A minibinder and its variants against YunG

A methionine on a helix near the amino terminus of YunG, a protein from Hyphomicrobiales, offered its flexible, nonpolar side chain to two helices of a 79-residue minibinder. Around it lay a site of helices and loops edged with charged residues.

The target sequence, possibly a single domain of YunG: MTFEDEMRVLTCLTEAWSAESSSQWSPHNPAAGQCGVTAALVQDRFGGRILKTRIGSSFHYYNEIAGRRIDFTESQFDEPPDPEDRPALRDEAAADGTPAQFAALTARFDAAWRRRKQGSS

The starting binder: MEKLLKFFKEIENSSEDEAKDKFRFYAQKEIFAQMLEEQAEKGISIENLDIDGVEDLLFEYFGYFMDFLEYLKKKRKNQ

In silico complex, binder last:
């Protein structure tokens, strides 16, 4: 995954994030409350591992792709969290949301990704 | 643009990887979240938010950022 690809993924995620994928979604904080379902989706499409770090009483989930840490949802915080890089299972991350939230995110992301990949050729 | 130039000043001593991580955070906060919020404040409904316009700005700034990284690489080789 190139750095340009990361920006395309971020764009598609920003289009895909919605009130249907997280009850905390807002225009001001579009990534809010969906780091787990986002990390699971990214792993499904691009491979790699899911990592986590503790924030208060819960975990924040993010990705490692080709040995590089990538956090697409860190903007929900005022400052980037301190990454402990603890391994996490896909089912653990996906369970941070609901099946309906994950399905909504996946459908919107795939549509956004297809549209941009077709446009880039 | 004033924020982008300030950002470049902040990263001028960062490694390439650190600069990329900082740009990803900047894009999320200062491009996507900020511009979507501005649209919502103008009364644009959630289903009508203009993501394509935000994407256009993102890739314009991405181009400037990549050019800046090349500038830093050349400058460091000449030291």
């Amino acid at each position: 995954m190139t750095f340009e690809d990361e920006m395309r993924v971020l764009t598609c995620l920003t289009e895909a994030w919605s009130a249907e994928s997280s009850s905390q979604w807002s225009p001001h904080n579009p990534a809010a409350g969906q780091c787990g379902v986002t990390a699971a989706l990214v792993q499904d499409r691009f491979g790699g591992r899911i990592l986590k770090t503790r924030i208060g009483s819960s975990f924040h989930y993010y990705n490692e792709i080709a040995g590089r840490r990538i956090d697409f949802t860190e903007s929900q915080f005022d400052e980037p969290p301190d990454p402990e890089d603890r391994p996490a299972l896909r089912d653990e991350a996906a369970a941070d949301g609901t099946p309906a939230q994950f399905a909504a995110l996946t459908a919107r992301f795939d549509a956004a990704w297809r549209r941009r990949k077709q446009g880039s050729s | 643009m004033e924020k982008l130039l300030k950002f470049f000043k902040e990263i001028e001593n960062s490694s390439e990887d650190e600069a990329k991580d900082k740009f990803r955070f900047y894009a999320q906060k200062e491009i996507f979240a900020q511009m979507l919020e501005e649209q919502a404040e103008k009364g644009i409904s959630i289903e009508n938010l203009d993501i394509d316009g935000v994407e256009d700005l993102l890739f314009e700034y991405f181009g400037y950022f990549m050019d800046f990284l090349e500038y830093l690489k050349k400058k460091r080789k000449n030291q």

All structures and binding outcomes described here were predicted by computer, and none was measured.

Initially, binder F23 and R24 on helix 2, with L58, F59 and F62 on helix 3, surrounded that methionine, target M7. Helix 2 also met the target loop around S75. Each candidate was made from the reference, the best design up to that point, and replaced it only by ranking higher. Mutations always refer to the binder.

Compared with the starting reference, the candidate carrying F32H+F65I showed a large loss of predicted affinity. On helix 2, F32 had rested against target L10, T11 and T14, whereas the more polar histidine lay against target P30 and hydrogen-bonded to S75. On helix 3, I65 lost contact with target F3. Either loss of nonpolar packing could have contributed.

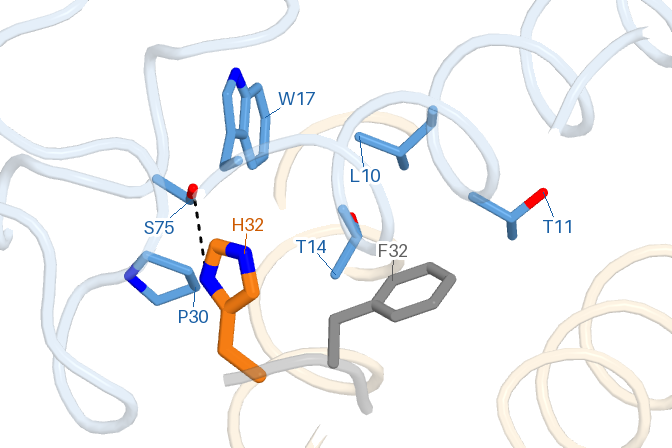
F32H near target L10, T11, T14, P30 and S75, with the old side chain gray, the new one orange and target residues blue. Dashes in these pictures mark polar contacts in a single prediction; the text counts only contacts that most of the models share.

Under F25Y+D52T+E55K+F62W, the modelled interface became much weaker. Y25 on helix 2 added hydrogen bonds to the backbone of target F77 and D78. On helix 3, however, replacing both carboxylates abolished their salt bridges to the target's R115 and R116 patch, and W62 lost target M7. These losses probably outweighed the new bonds.

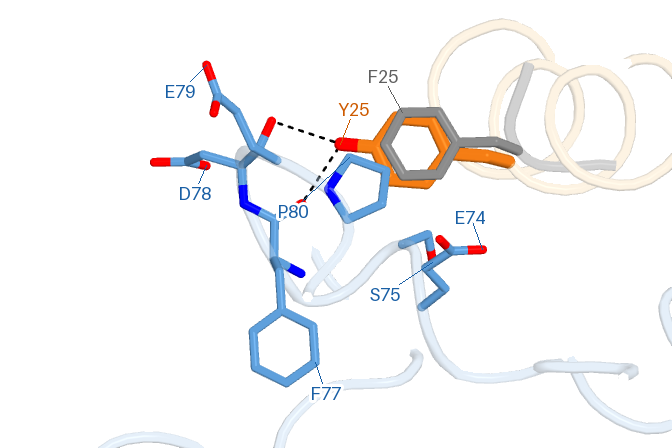
F25Y beside the target stretch from E74 to P80.

Next Q28L was examined, and predicted binding was greatly diminished. From helix 2, the glutamine had hydrogen-bonded to target S75 and the backbone of D71. Leucine touched target L10, W17 and S75, but its branched hydrocarbon side chain made no hydrogen bonds and may have fitted poorly there.

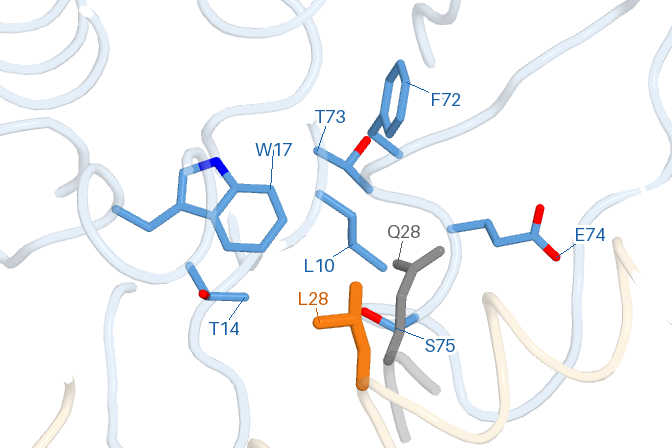
Q28L among target L10, W17, F72 and S75.

The candidate bearing A33Y+F65Y was predicted to engage the target less tightly than the reference. Where alanine on helix 2 had only grazed the surface, Y33 pressed against target P30 and hydrogen-bonded to S75, while Y65 retained target F3. Binder Q28 changed backbone partners, suggesting that the bulk at 33 disturbed the neighboring fit.

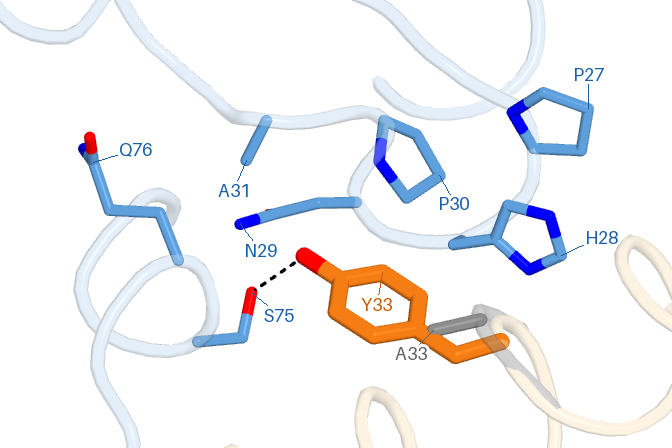
A33Y near target P27, H28, P30 and S75.

Under A27G+L49F, computed affinity moved downward. Loop residue 49 exchanged target W25 for P27, and residue 27 remained at the fringe of target L10. The shifted loop contact may have been costly, as may glycine's flexibility within helix 2.

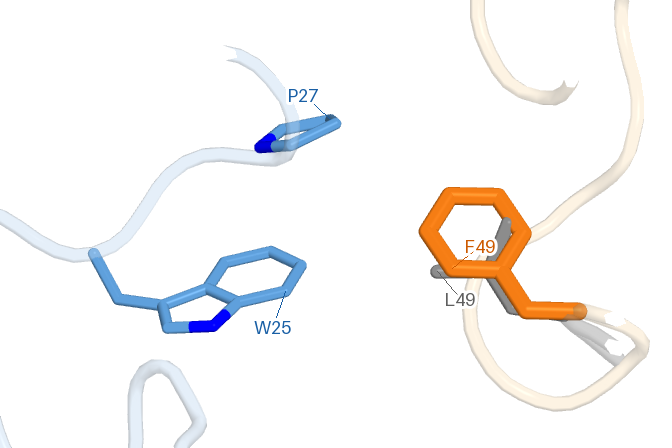
L49F with target W25 and P27.

Relative to the reference, the candidate carrying Q28M showed essentially no change in predicted affinity and was not retained. Like leucine, methionine touched target L10, W17 and S75 without glutamine's hydrogen bonds, so those bonds appeared dispensable. An unbranched chain perhaps fitted better than leucine, although the contacts did not distinguish the two.

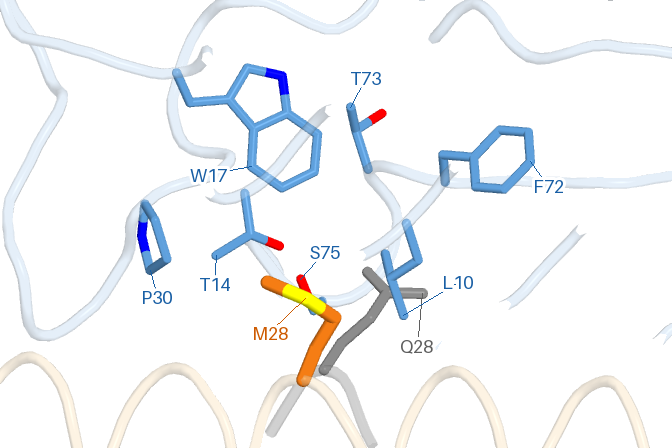
Q28M among target L10, W17, F72 and S75.

With F25K+Q28H+I46M+D52W, the modelled interface became weaker. K25 gave up the ring's packing against target E74, E79 and P80, and H28 lost target S75. W52 lay against target E15 and R116 without the former salt bridges, while M46 kept target W25. The cost could not be assigned to one mutation.

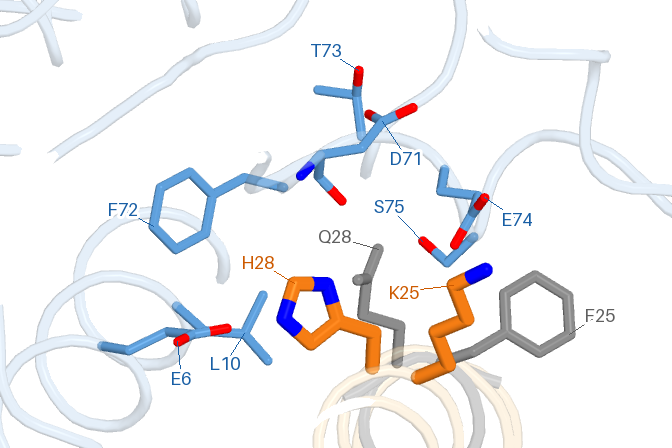
Q28H and F25K near target L10, D71, F72, E74 and S75.

When I46P was examined, predicted binding was enhanced, and this candidate became the reference. Proline lay against target W25 as isoleucine had, and binder L36 gained contact with target P30. Since proline restricts the backbone, it may have held the loop between helices 2 and 3 in a favorable shape.

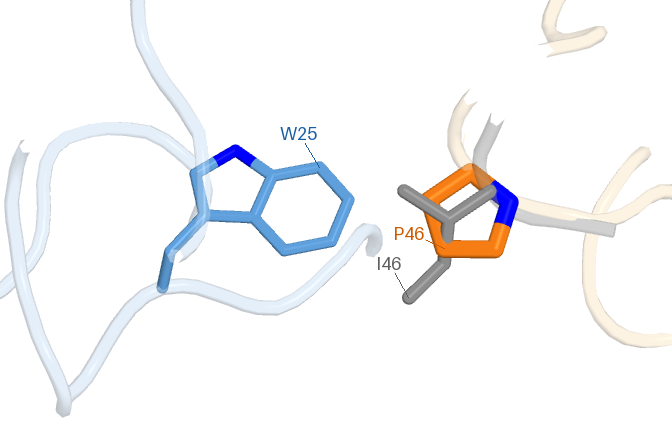
I46P beside target W25.

The candidate bearing I51Y+V54F was predicted to engage the target more tightly than the reference, and both helix 3 mutations were carried forward. Y51 kept the contact with target E15, while F54 just reached target T14, where valine had had no lasting partner. Binder R24 gained a salt bridge to target E74 and a hydrogen bond to the D71 backbone, as binder Q28 lost backbone bonds. The larger side chains may have reseated the binder.

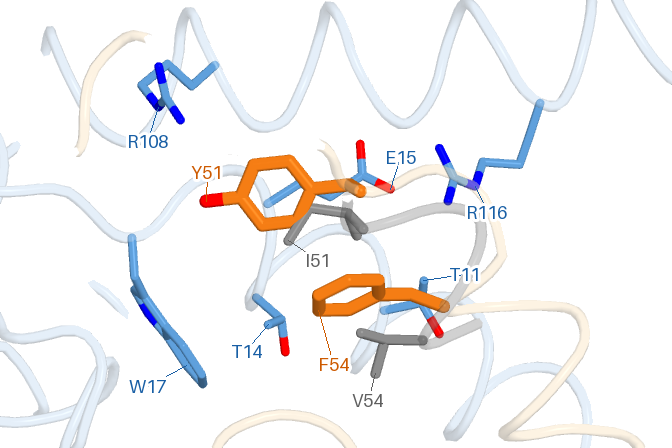
I51Y and V54F near target T11, T14 and E15.

Under F25I+A40I+Y51Q+F59I, expected affinity fell. I25 kept target E74 but lost S75 and P80, and I59 no longer reached target E4, M7 or R8. Because I40 and Q51 preserved their earlier contacts, removal of the two phenylalanine rings seemed the likelier cause.

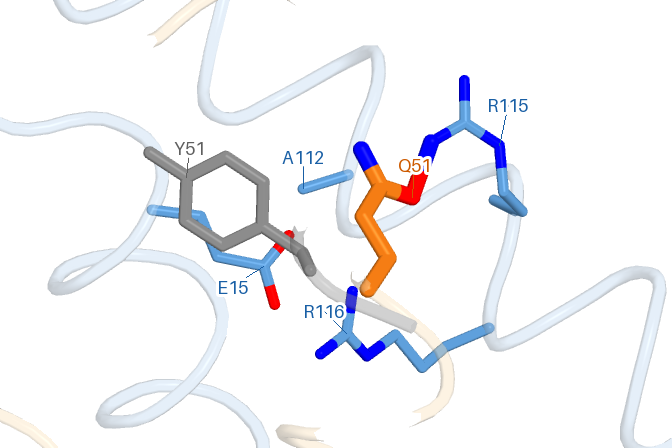
Y51Q near target E15, R115 and R116, with the old binder superimposed on the new pose.

Against the reference, the candidate carrying Q28K+F62L showed a large loss of predicted affinity. K28 formed a salt bridge with target E74 but lacked glutamine's hydrogen bonds. L62 retained only target F3, losing E4 and M7, and binder D17 and D21 lost their salt bridges to target R68. Accommodating a charge at 28 may have displaced the binder.

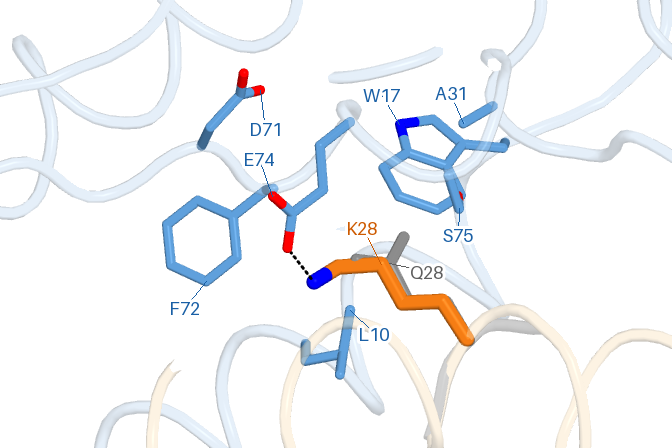
Q28K among target L10, F72, E74 and S75.

Under D17N+F32Y+L49P+Y51I, the modelled interface became stronger, and the candidate became the reference. Y32 kept target T14, exchanged L10 and T11 for P30, and hydrogen-bonded to the P27 backbone, as a phenylalanine side chain cannot. N17 on helix 2 gave up a salt bridge to target R68, P49 left target W25, and the restored I51 stayed against target E15. Binder D52 regained its bridges to target R115 and R116. The added polar contacts plausibly helped, though no mutation was isolated.

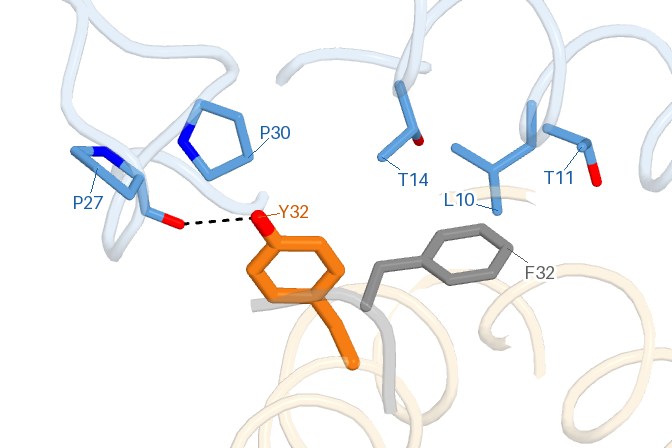
F32Y near target L10, T11, T14, P27 and P30.

The combination K20T+F23M+L58P+F65Y was examined, and it sharply diminished predicted binding. M23 lost target M7 and Y65 lost target F3, although T20 still touched F3. P58 remained against target M7, but proline lacks a backbone amide hydrogen and may have distorted helix 3, compounding the thinner packing.

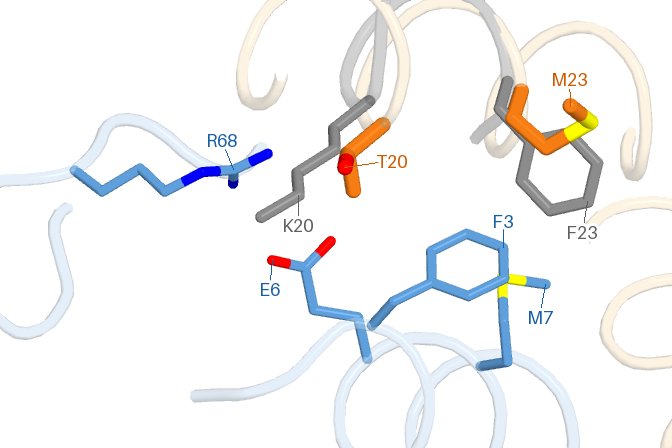
K20T and F23M near target F3, E6, M7 and R68.

The candidate bearing F25H+E55D+L58F+F59V was predicted to engage the target far less tightly than the reference. H25 hydrogen-bonded to target E74 but covered less of the adjoining loop. The shorter D55 kept its bridge to target R116 while lying near the like charge of E15. F58 extended to target T11, but V59 lost target M7 and R8. Shrinking residues 25 and 59 had again accompanied a decline.

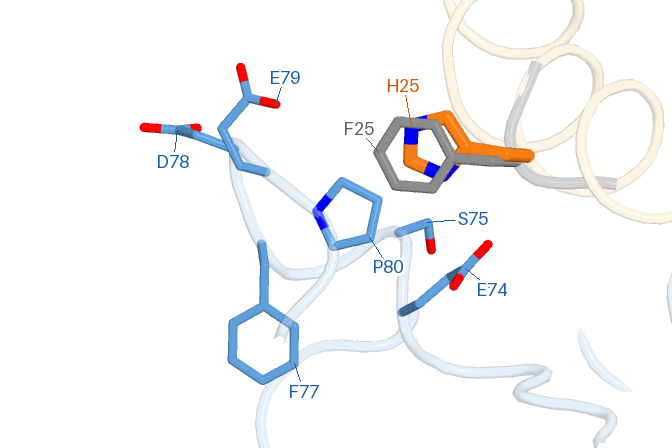
F25H beside target E74, S75, E79 and P80.

Under K6E+E37D+E47D+F62L, computed affinity hardly moved, and the reference stood. The first three positions, on helix 1, helix 2 and the loop, made little or no target contact. This time L62 preserved the packing against target F3, E4 and M7, which pointed to Q28K as the main liability in the earlier pair, albeit in a different background.

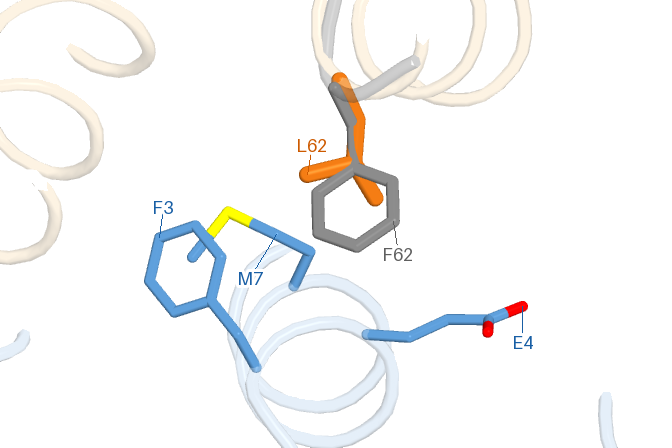
F62L against target F3, E4 and M7.

In comparison with the reference, the candidate carrying N17D+I51Y showed about the same predicted affinity and was set aside. D17 restored the salt bridge to target R68, and Y51 touched target T14 as well as E15, without net benefit. Since this reversed two of the four mutations adopted together, their gain probably came from F32Y, L49P or both.

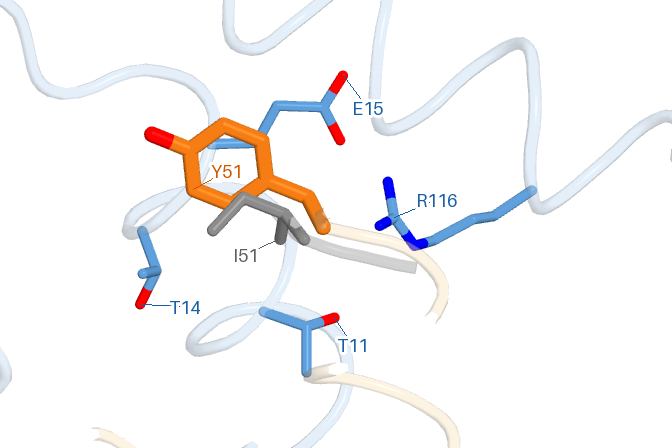
I51Y near target T11, T14, E15 and R116.

With F54L, the modelled interface became weaker. Both side chains lay against target T14, but binder R24 lost its hydrogen bond to the backbone of target D71. That bond had first appeared with I51Y+V54F, so the larger ring may have helped position the helices.

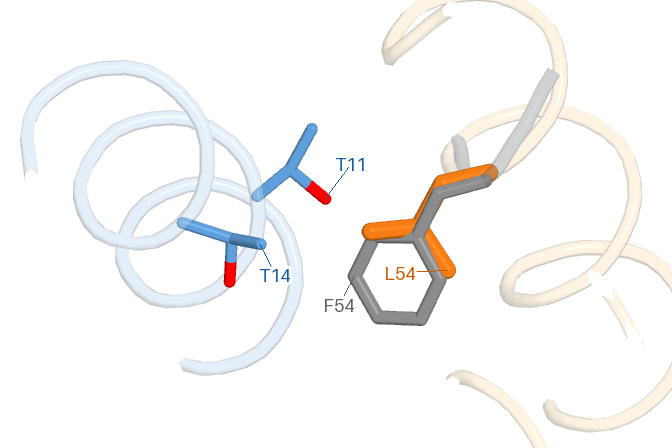
F54L beside target T11 and T14.

The best design overall thus carried D17N+F32Y+I46P+L49P+V54F. It ranked far above the start in predicted binding, and its interface was modelled with confidence.

Its sequence: MEKLLKFFKEIENSSENEAKDKFRFYAQKEIYAQMLEEQAEKGISPENPDIDGFEDLLFEYFGYFMDFLEYLKKKRKNQ

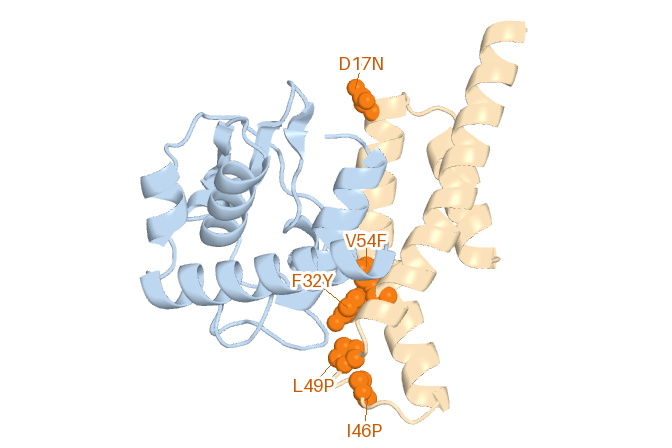
The whole final complex, with the target pale blue, the binder pale orange and side chains that differ from the start as orange spheres.

The predictions favored a broad nonpolar cover for target F3 and M7, supplied by binder F23, L58, F59, F62 and F65, with leucine tolerated at 62. Near target S75 they favored phenylalanine at binder position 25 and a neutral, flexible glutamine or methionine at 28. Binder F54 beside target T14 and proline at loop position 46 had support from single mutations, while Y32 and P49 were favored only jointly. The best design also paired binder D21 with target R68, binder R24 with target E6, and binder D52 and E55 with the target's R115 and R116 patch. Leucine at 28 or 54 was disfavored directly. On the less certain evidence of combined mutations, so were lysine at 28, smaller side chains at 25 and 59, loss of the acids at 52 and 55, and glycine or proline within the binding helices.